Researcher: The target is a pentatricopeptide repeat-containing protein from Dendrobium, possibly a single domain of it. Its site combines a largely hydrophobic helical surface, a loop near the start of the chain, and an edge bearing histidine and arginines.

Target sequence: MKLSGVPFTVSSFNILIKALCSSGVIEAAFHIFHRMPGRGCPPDACTYSTLIDGLCPHGRVDDACKLFDEMPQQGLSPTVITFTSLMHGLCRSGQFEHALKVFDEMSKKGVKPNVVTYSSLIDGLCKGGRPFAAEF

Starting minibinder, 66 residues: SSEEEEEELFRFLLKQLAKKIKKNFKQLKKEAKGDESEEEIDEKLDEILDKELDKFDKKYKRLVKQ

In silico complex, binder last:
Amino acid sequence: MKLSGVPFTVSSFNILIKALCSSGVIEAAFHIFHRMPGRGCPPDACTYSTLIDGLCPHGRVDDACKLFDEMPQQGLSPTVITFTSLMHGLCRSGQFEHALKVFDEMSKKGVKPNVVTYSSLIDGLCKGGRPFAAEF
Amino acid sequence: SSEEEEEELFRFLLKQLAKKIKKNFKQLKKEAKGDESEEEIDEKLDEILDKELDKFDKKYKRLVKQ
């Protein structure tokens, strides 16, 4: 990577957001996110996926859903990573019907699930307290 | 030095920035009074963030000039 004299790019902010989420300072990560456009670095699909993935382990899955719904309004398309992260977070929070709806949307939009998608969904349903679903 | 060493240094500097932001956010929330609105607290957090980002930008520009 070339040192260009401009330290903040979308990639730099994504790294900072990930570090803030991992350290438990979710509010700081949101403040970074909201200030990205003013620094000439509008959030991209990776930024959204990073936040969604960071929010879910901290019980903020409803905020992750809001970000997911915002992506099309910003001209961004959710990716296999975006869908997988959200579904995993929904499963771990016990929102299994919602996770299945997101999986259905993934298929309808032509985003092909991968092995991580399926593994995350199955693991979440079995481990996340839906024994009736696991029995099926 | 190689581009890999520069990238490692930059990632290290970003992680140090994250720690500084965390420290300042926690301090502000500890000092916040119960009569302050959420909007007032959010404005103070944004000010802290802008200060830290600007300080990092100046530090980085100095390092690049070397």
């Amino acid at each position: 990577m070339k040192l260009s004299g401009v330290p903040f790019t979308v990639s730099s902010f994504n790294i900072l957001i990930k570090a803030l989420c991992s350290s438990g300072v979710i509010e700081a990560a949101f403040h970074i996110f909201h200030r990205m456009p003013g620094r000439g670095c509008p959030p991209d699909a990776c930024t959204y996926s990073t936040l969604i993935d960071g929010l879910c382990p901290h019980g903020r899955v409803d905020d992750a859903c809001k970000l997911f719904d915002e992506m099309p309004q910003q001209g961004l398309s959710p990716t296999v990573i975006t869908f997988t992260s959200l579904m995993h977070g929904l499963c771990r929070s016990g929102q299994f019907e919602h996770a299945l709806k997101v999986f259905d949307e993934m298929s309808k939009k032509g985003v092909k699930p991968n092995v991580v998608t399926y593994s995350s969904l199955i693991d979440g349903l079995c481990k996340g307290g839906r024994p009736f679903a696991a029995e099926f | 030095s190689s581009e890999e060493e520069e990238e490692e240094l930059f990632r290290f500097l970003l992680k140090q920035l994250a720690k500084k932001i965390k420290k300042n956010f926690k301090q502000l929330k500890k000092e916040a009074k119960g009569d302050e609105s959420e909007e007032e607290i959010d404005e103070k957090l944004d000010e802290i963030l802008d200060k830290e980002l600007d300080k990092f930008d100046k530090k980085y520009k100095r390092l690049v000039k070397q």

How do they fit together?

Modeller: The structures and outcomes are all predictions, so experiments could tell a different story. The binder's first helix lays nonpolar side chains across target Phe8, Ile15, Leu16 and Leu20. Its second runs past target His31, Arg35 and Arg39 to the loop around Pro7. Each design is compared with the parent sequence, meaning the best so far.

Researcher: Binder Asp42, in the second helix, rests against target His31. What does glutamate in place of Asp42 do?

Modeller: It is predicted to impair binding. Glutamate hydrogen-bonds to target His31 but lies near target Glu27, so repulsion between like charges may outweigh the new bond. Binder Phe56 also loses contact with target Pro7.

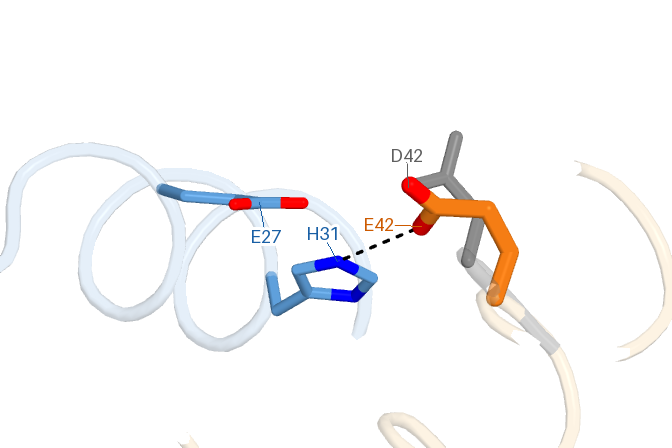
Glutamate (orange) in place of Asp42 (gray), with target Glu27 and His31 (blue). Throughout, dashed lines are the polar contacts of just the one model drawn; a bond that most other predictions lack is treated as absent in the text.

Researcher: And proline in place of Ile21, which meets target Leu16 and Leu20 from the first helix?

Modeller: That design is far inferior by the score, with no reliable bound arrangement. Proline probably disrupts the helix while removing a hydrophobic contact.

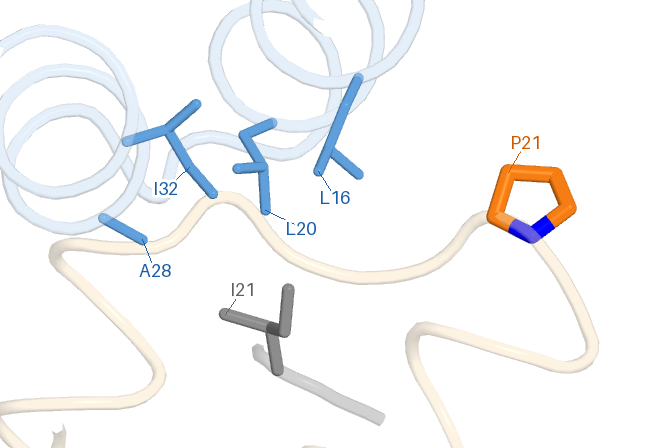
Proline in place of Ile21, overlaid on the parent's pose, with target Leu16, Leu20, Ala28 and Ile32.

Researcher: In the second helix, Phe56 lies against target Pro7 and Phe8. What about isoleucine in its place?

Modeller: The swap is predicted to be very harmful, and the binder's position becomes uncertain. A smaller, branched side chain likely cannot cover this loop as a flat ring does.

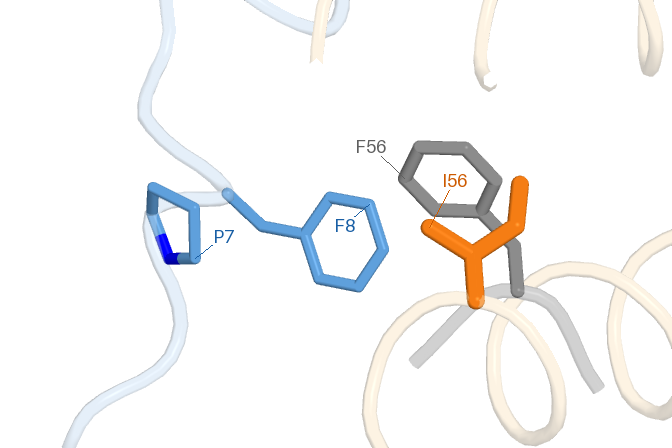
Isoleucine in place of Phe56, with target Pro7 and Phe8.

Researcher: One turn along, what of leucine in place of Tyr60, which touches target Val6 and Pro7?

Modeller: It is inferior by the score. Leucine keeps target Pro7 but loses Val6, and binder Phe56 slips off that proline. The loop seems to suit a broader side chain.

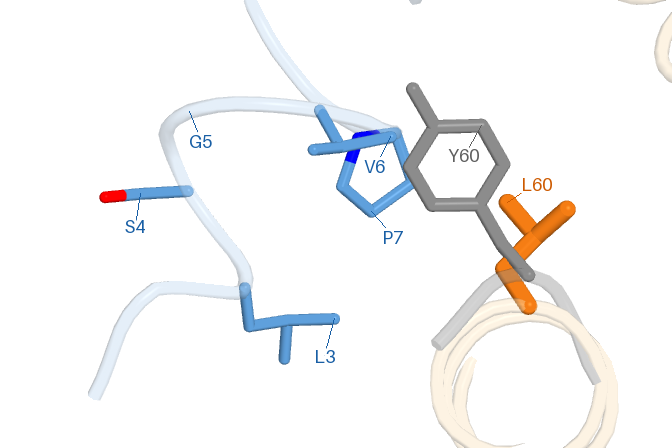
Leucine in place of Tyr60, with the target loop from Leu3 to Pro7.

Researcher: Leu17 in the first helix nestles against target Phe8 and Leu16. What happens with glycine in its place?

Modeller: Glycine is predicted to impair binding severely, and no dependable pose emerges. Lacking a side chain, it probably leaves a hole in the interface and loosens the helix.

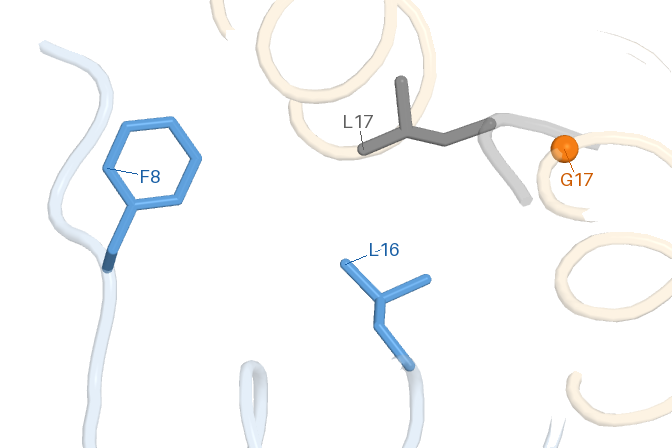
Glycine in place of Leu17, with target Phe8 and Leu16.

Researcher: How about arginine in place of Tyr60, the ring beside target Val6 and Pro7?

Modeller: This is predicted to be harmful. Arginine hydrogen-bonds to the backbone of both residues and still touches the proline. Binder Phe10 and Val64 pick up target Leu3 and Ser4 respectively, but binder Phe10 and Phe56 both lose target Pro7. The new bonds apparently do not repay the lost aromatic packing.

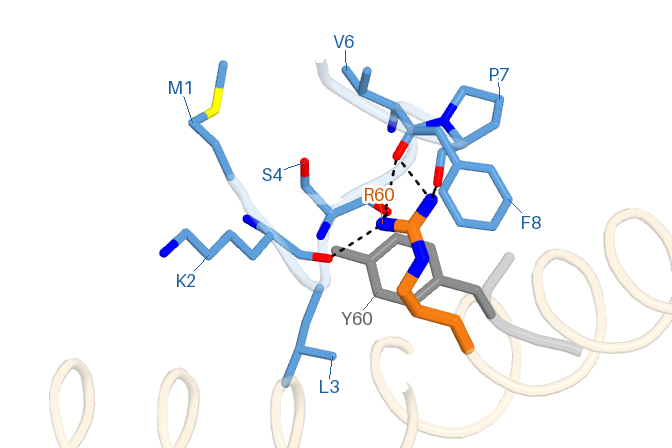
Arginine in place of Tyr60, with target loop residues including Leu3, Ser4, Val6 and Pro7.

Researcher: What about asparagine in place of Asp42, next to target His31?

Modeller: By the score it is inferior, so the starting design remains the parent sequence. Asparagine keeps the histidine contact, while distant binder Phe10 and Phe56 lose target Pro7. The local contacts offer no clear explanation.

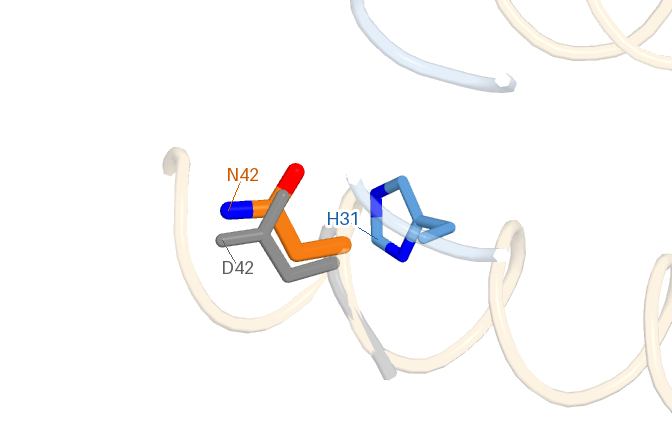
Asparagine in place of Asp42, with target His31.

Researcher: Take histidine in place of Lys15 together with methionine in place of Leu45. The lysine, in the first helix, has no steady target contact, and the leucine, in the second, touches target His31.

Modeller: The pair is predicted to improve binding, and this design becomes the parent sequence. Binder His15 grazes target Ile15 and Ala19, Met45 stays on target His31, and binder Val64 gains target Leu3. Flexible methionine may fit the histidine better, but neither swap can be credited alone.

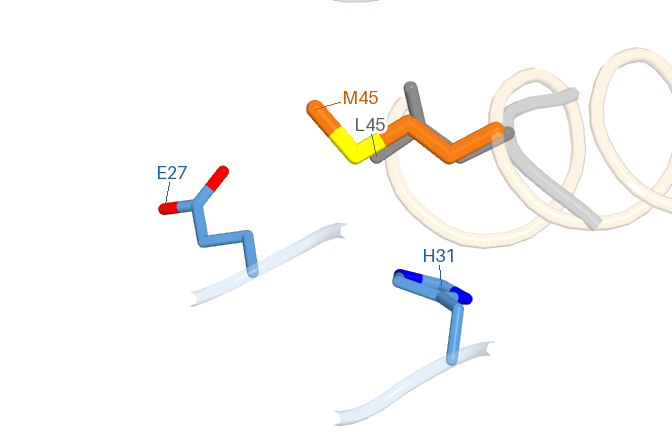
Methionine in place of Leu45, with target Glu27 and His31.

Researcher: In the second helix, Asp50 forms salt bridges with target Arg35 and Arg39, while Val64 touches target Leu3 and Gly5. What about phenylalanine in place of Asp50 with tyrosine in place of Val64?

Modeller: Together they are predicted to be very harmful, and the binder cannot be placed with confidence. Either ring might crowd its surroundings, but their effects cannot be separated.

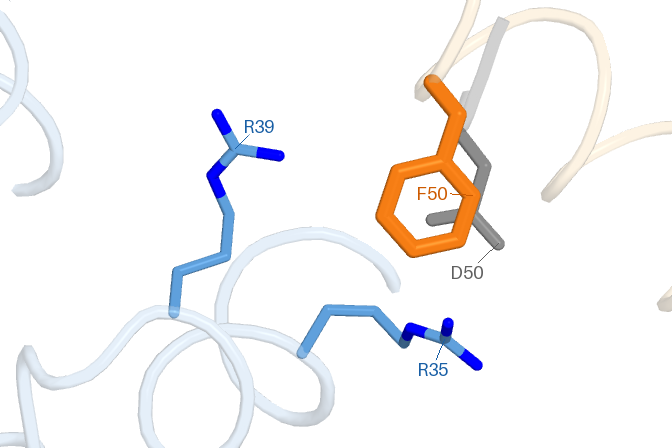
Phenylalanine in place of Asp50, with target Arg35 and Arg39.

Researcher: In the first helix, Glu6 brushes the target's first three residues, and Leu14 sits on target Ser12 and Ile15. What of asparagine in place of Glu6 with arginine in place of Leu14?

Modeller: This design is far inferior by the score and yields no trustworthy complex. Putting a charge into a hydrophobic contact is a plausible cause, though the asparagine may contribute.

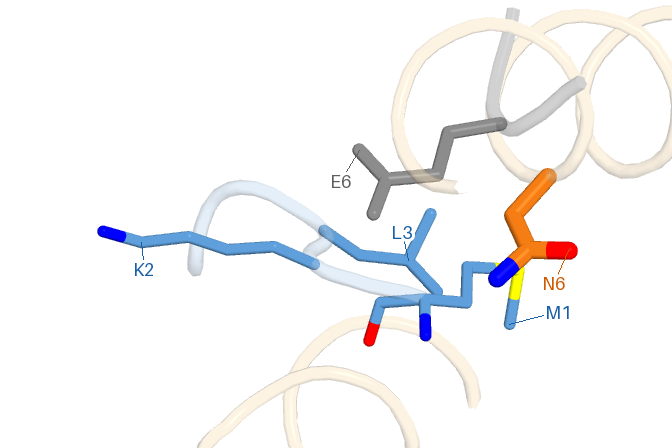
Asparagine in place of Glu6, overlaid on the parent's pose, with target Met1, Lys2 and Leu3.

Researcher: And isoleucine in place of Leu49, which meets target His31 and Ile32 from the second helix?

Modeller: It is predicted to be helpful and joins the parent sequence. Isoleucine touches the same residues, while binder Asp42 shifts from resting on target His31 to hydrogen-bonding with it. The different branching may subtly adjust the fit around the histidine.

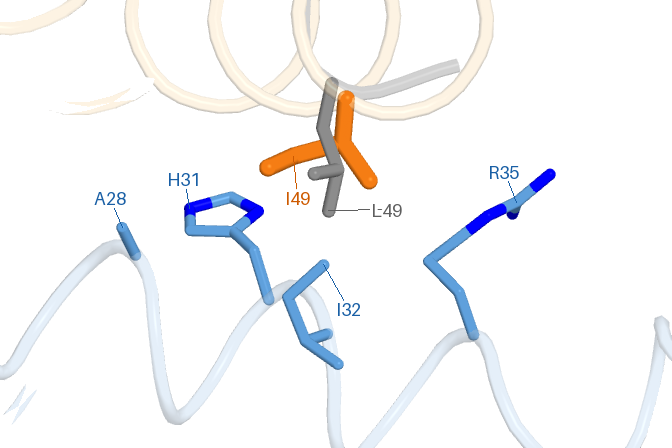
Isoleucine in place of Leu49, with target Ala28, His31, Ile32 and Arg35.

Researcher: Lys22 in the first helix touches target Ser23 and Val25 and hydrogen-bonds to that serine's backbone. Binder Val64 now only skims target Leu3 to Gly5. What about tyrosine in place of Lys22 with isoleucine in place of Val64?

Modeller: The combination is predicted to impair binding greatly. Tyrosine keeps only target Val25, isoleucine rests on target Gly5, and binder Asp42 reverts to simple contact with target His31. Losing the lysine's backbone bond may matter, although the second swap clouds that reading.

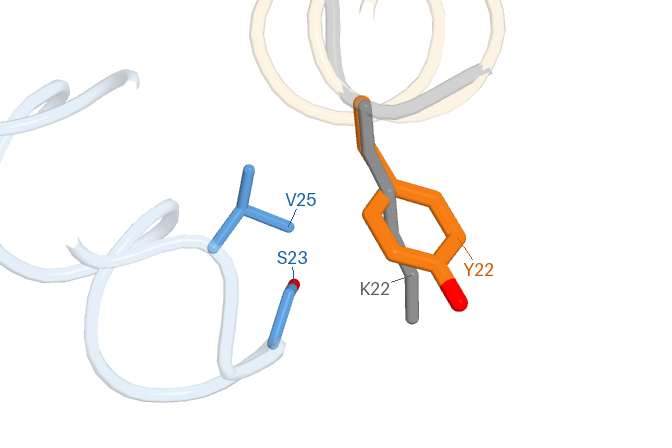
Tyrosine in place of Lys22, with target Ser23 and Val25.

Researcher: What does threonine do in place of Arg11, a first-helix residue with no lasting target contact?

Modeller: It is predicted to be harmless, with no real gain, so the parent sequence keeps arginine. Threonine only grazes target Ile15, probably too lightly to matter.

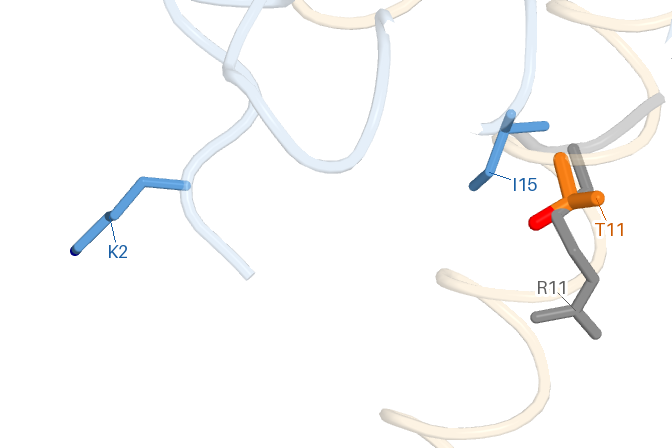
Threonine in place of Arg11, with target Lys2 and Ile15.

Researcher: And phenylalanine in place of Glu3, near the binder's start and also without a steady partner?

Modeller: The design is about level by the score and is not carried forward. The ring finds no steady partner either, which likely explains the result.

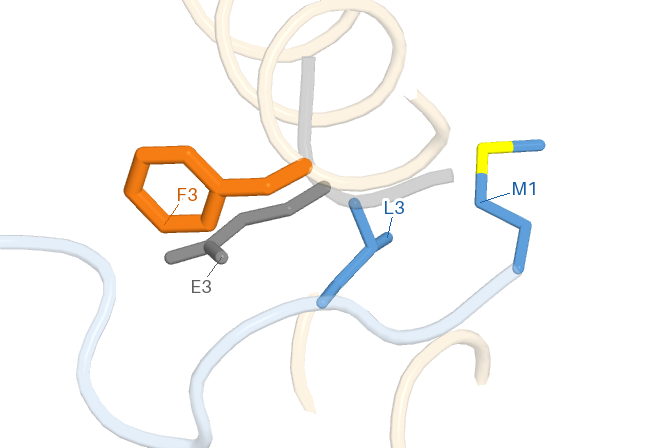
Phenylalanine in place of Glu3, with target Met1 and Leu3.

Researcher: What about valine in place of Asp50, the residue bridging target Arg35 and Arg39?

Modeller: Valine is superior by the score and enters the parent sequence. It gives up both salt bridges and leans on target Arg35. Binder Asp46 now pairs with that arginine and presses against target His31, while binder Ile49 gains target Ala28. A compact nonpolar group may suit the arginine's hydrocarbon stem when a neighbour handles the charge. This suggests that lost salt bridges alone do not explain the earlier design with phenylalanine here.

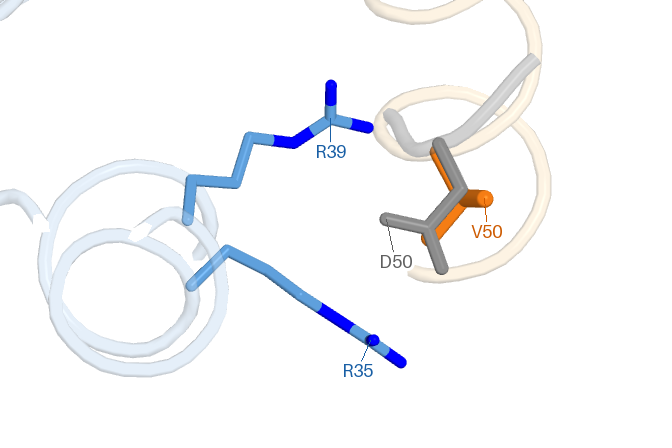
Valine in place of Asp50, with target Arg35 and Arg39.

Researcher: Phe10 in the first helix touches target Met1, Pro7 and Ser12, and binder Met45 touches target His31. What of leucine in place of Phe10 with glutamine in place of Met45?

Modeller: These swaps are predicted to improve binding, and both are kept. Leucine retains only target Pro7. Glutamine lies against target His31 and hydrogen-bonds to it, while binder Asp46 loses its own bond to that histidine. Glutamine may be the better-placed partner, but the leucine could equally be responsible.

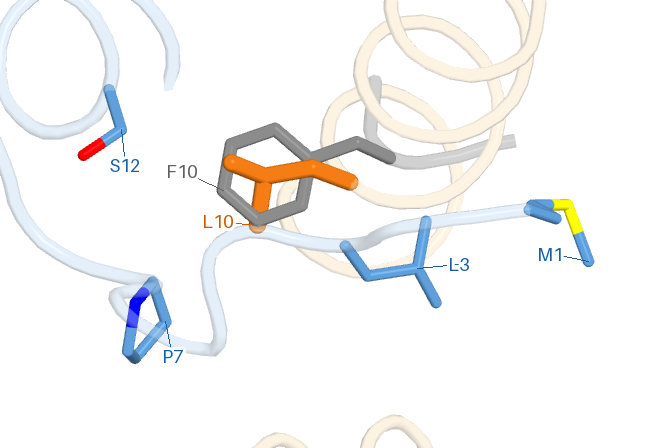
Leucine in place of Phe10, with target Met1, Leu3, Pro7 and Ser12.

Researcher: Which design is best overall?

Modeller: That last one, which is far superior to the start by the score. It carries Leu10, His15, Gln45, Ile49 and Val50, and its interface is predicted with confidence.

Final sequence: SSEEEEEELLRFLLHQLAKKIKKNFKQLKKEAKGDESEEEIDEKQDEIIVKELDKFDKKYKRLVKQ

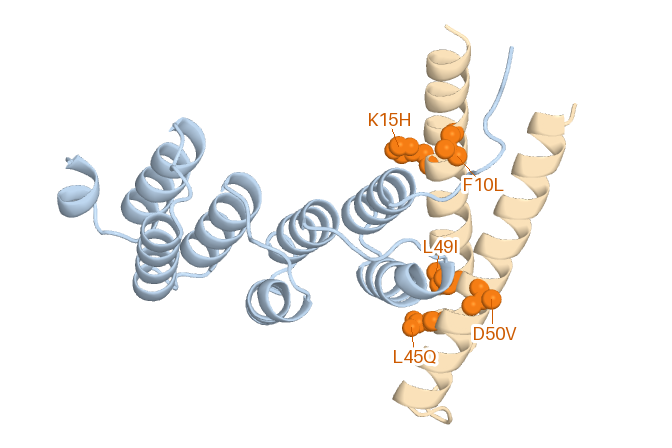
The final complex, with the target pale blue, the binder pale orange, and side chains that differ from the start as orange spheres.

Researcher: So what does this target want from a binder?

Modeller: The predictions favor a hydrophobic core, with binder Leu14, Leu17, Ile21, Phe25, Ile49 and Leu53 covering the target's helices and its Phe8. Against the target loop around Pro7, they favor aromatic rings at binder positions 56 and 60.

At the polar edge, the favored design offers Asp42 and Gln45 to target His31, Asp46 and compact Val50 to target Arg35, and Asp54 to target Arg39. It also keeps Lys22 bonded to the backbone of target Ser23. Binder positions 3 and 11 appear tolerant.

The predictions argue against proline or glycine in the first helix's core, against trading away the rings at 56 and 60, and against glutamate or asparagine at 42. Charge at 14 and bulkier groups at 22, 50 or 64 are suspect too, though that evidence comes only from paired swaps. A new hydrogen bond seems worth little if it costs existing packing or brings like charges together.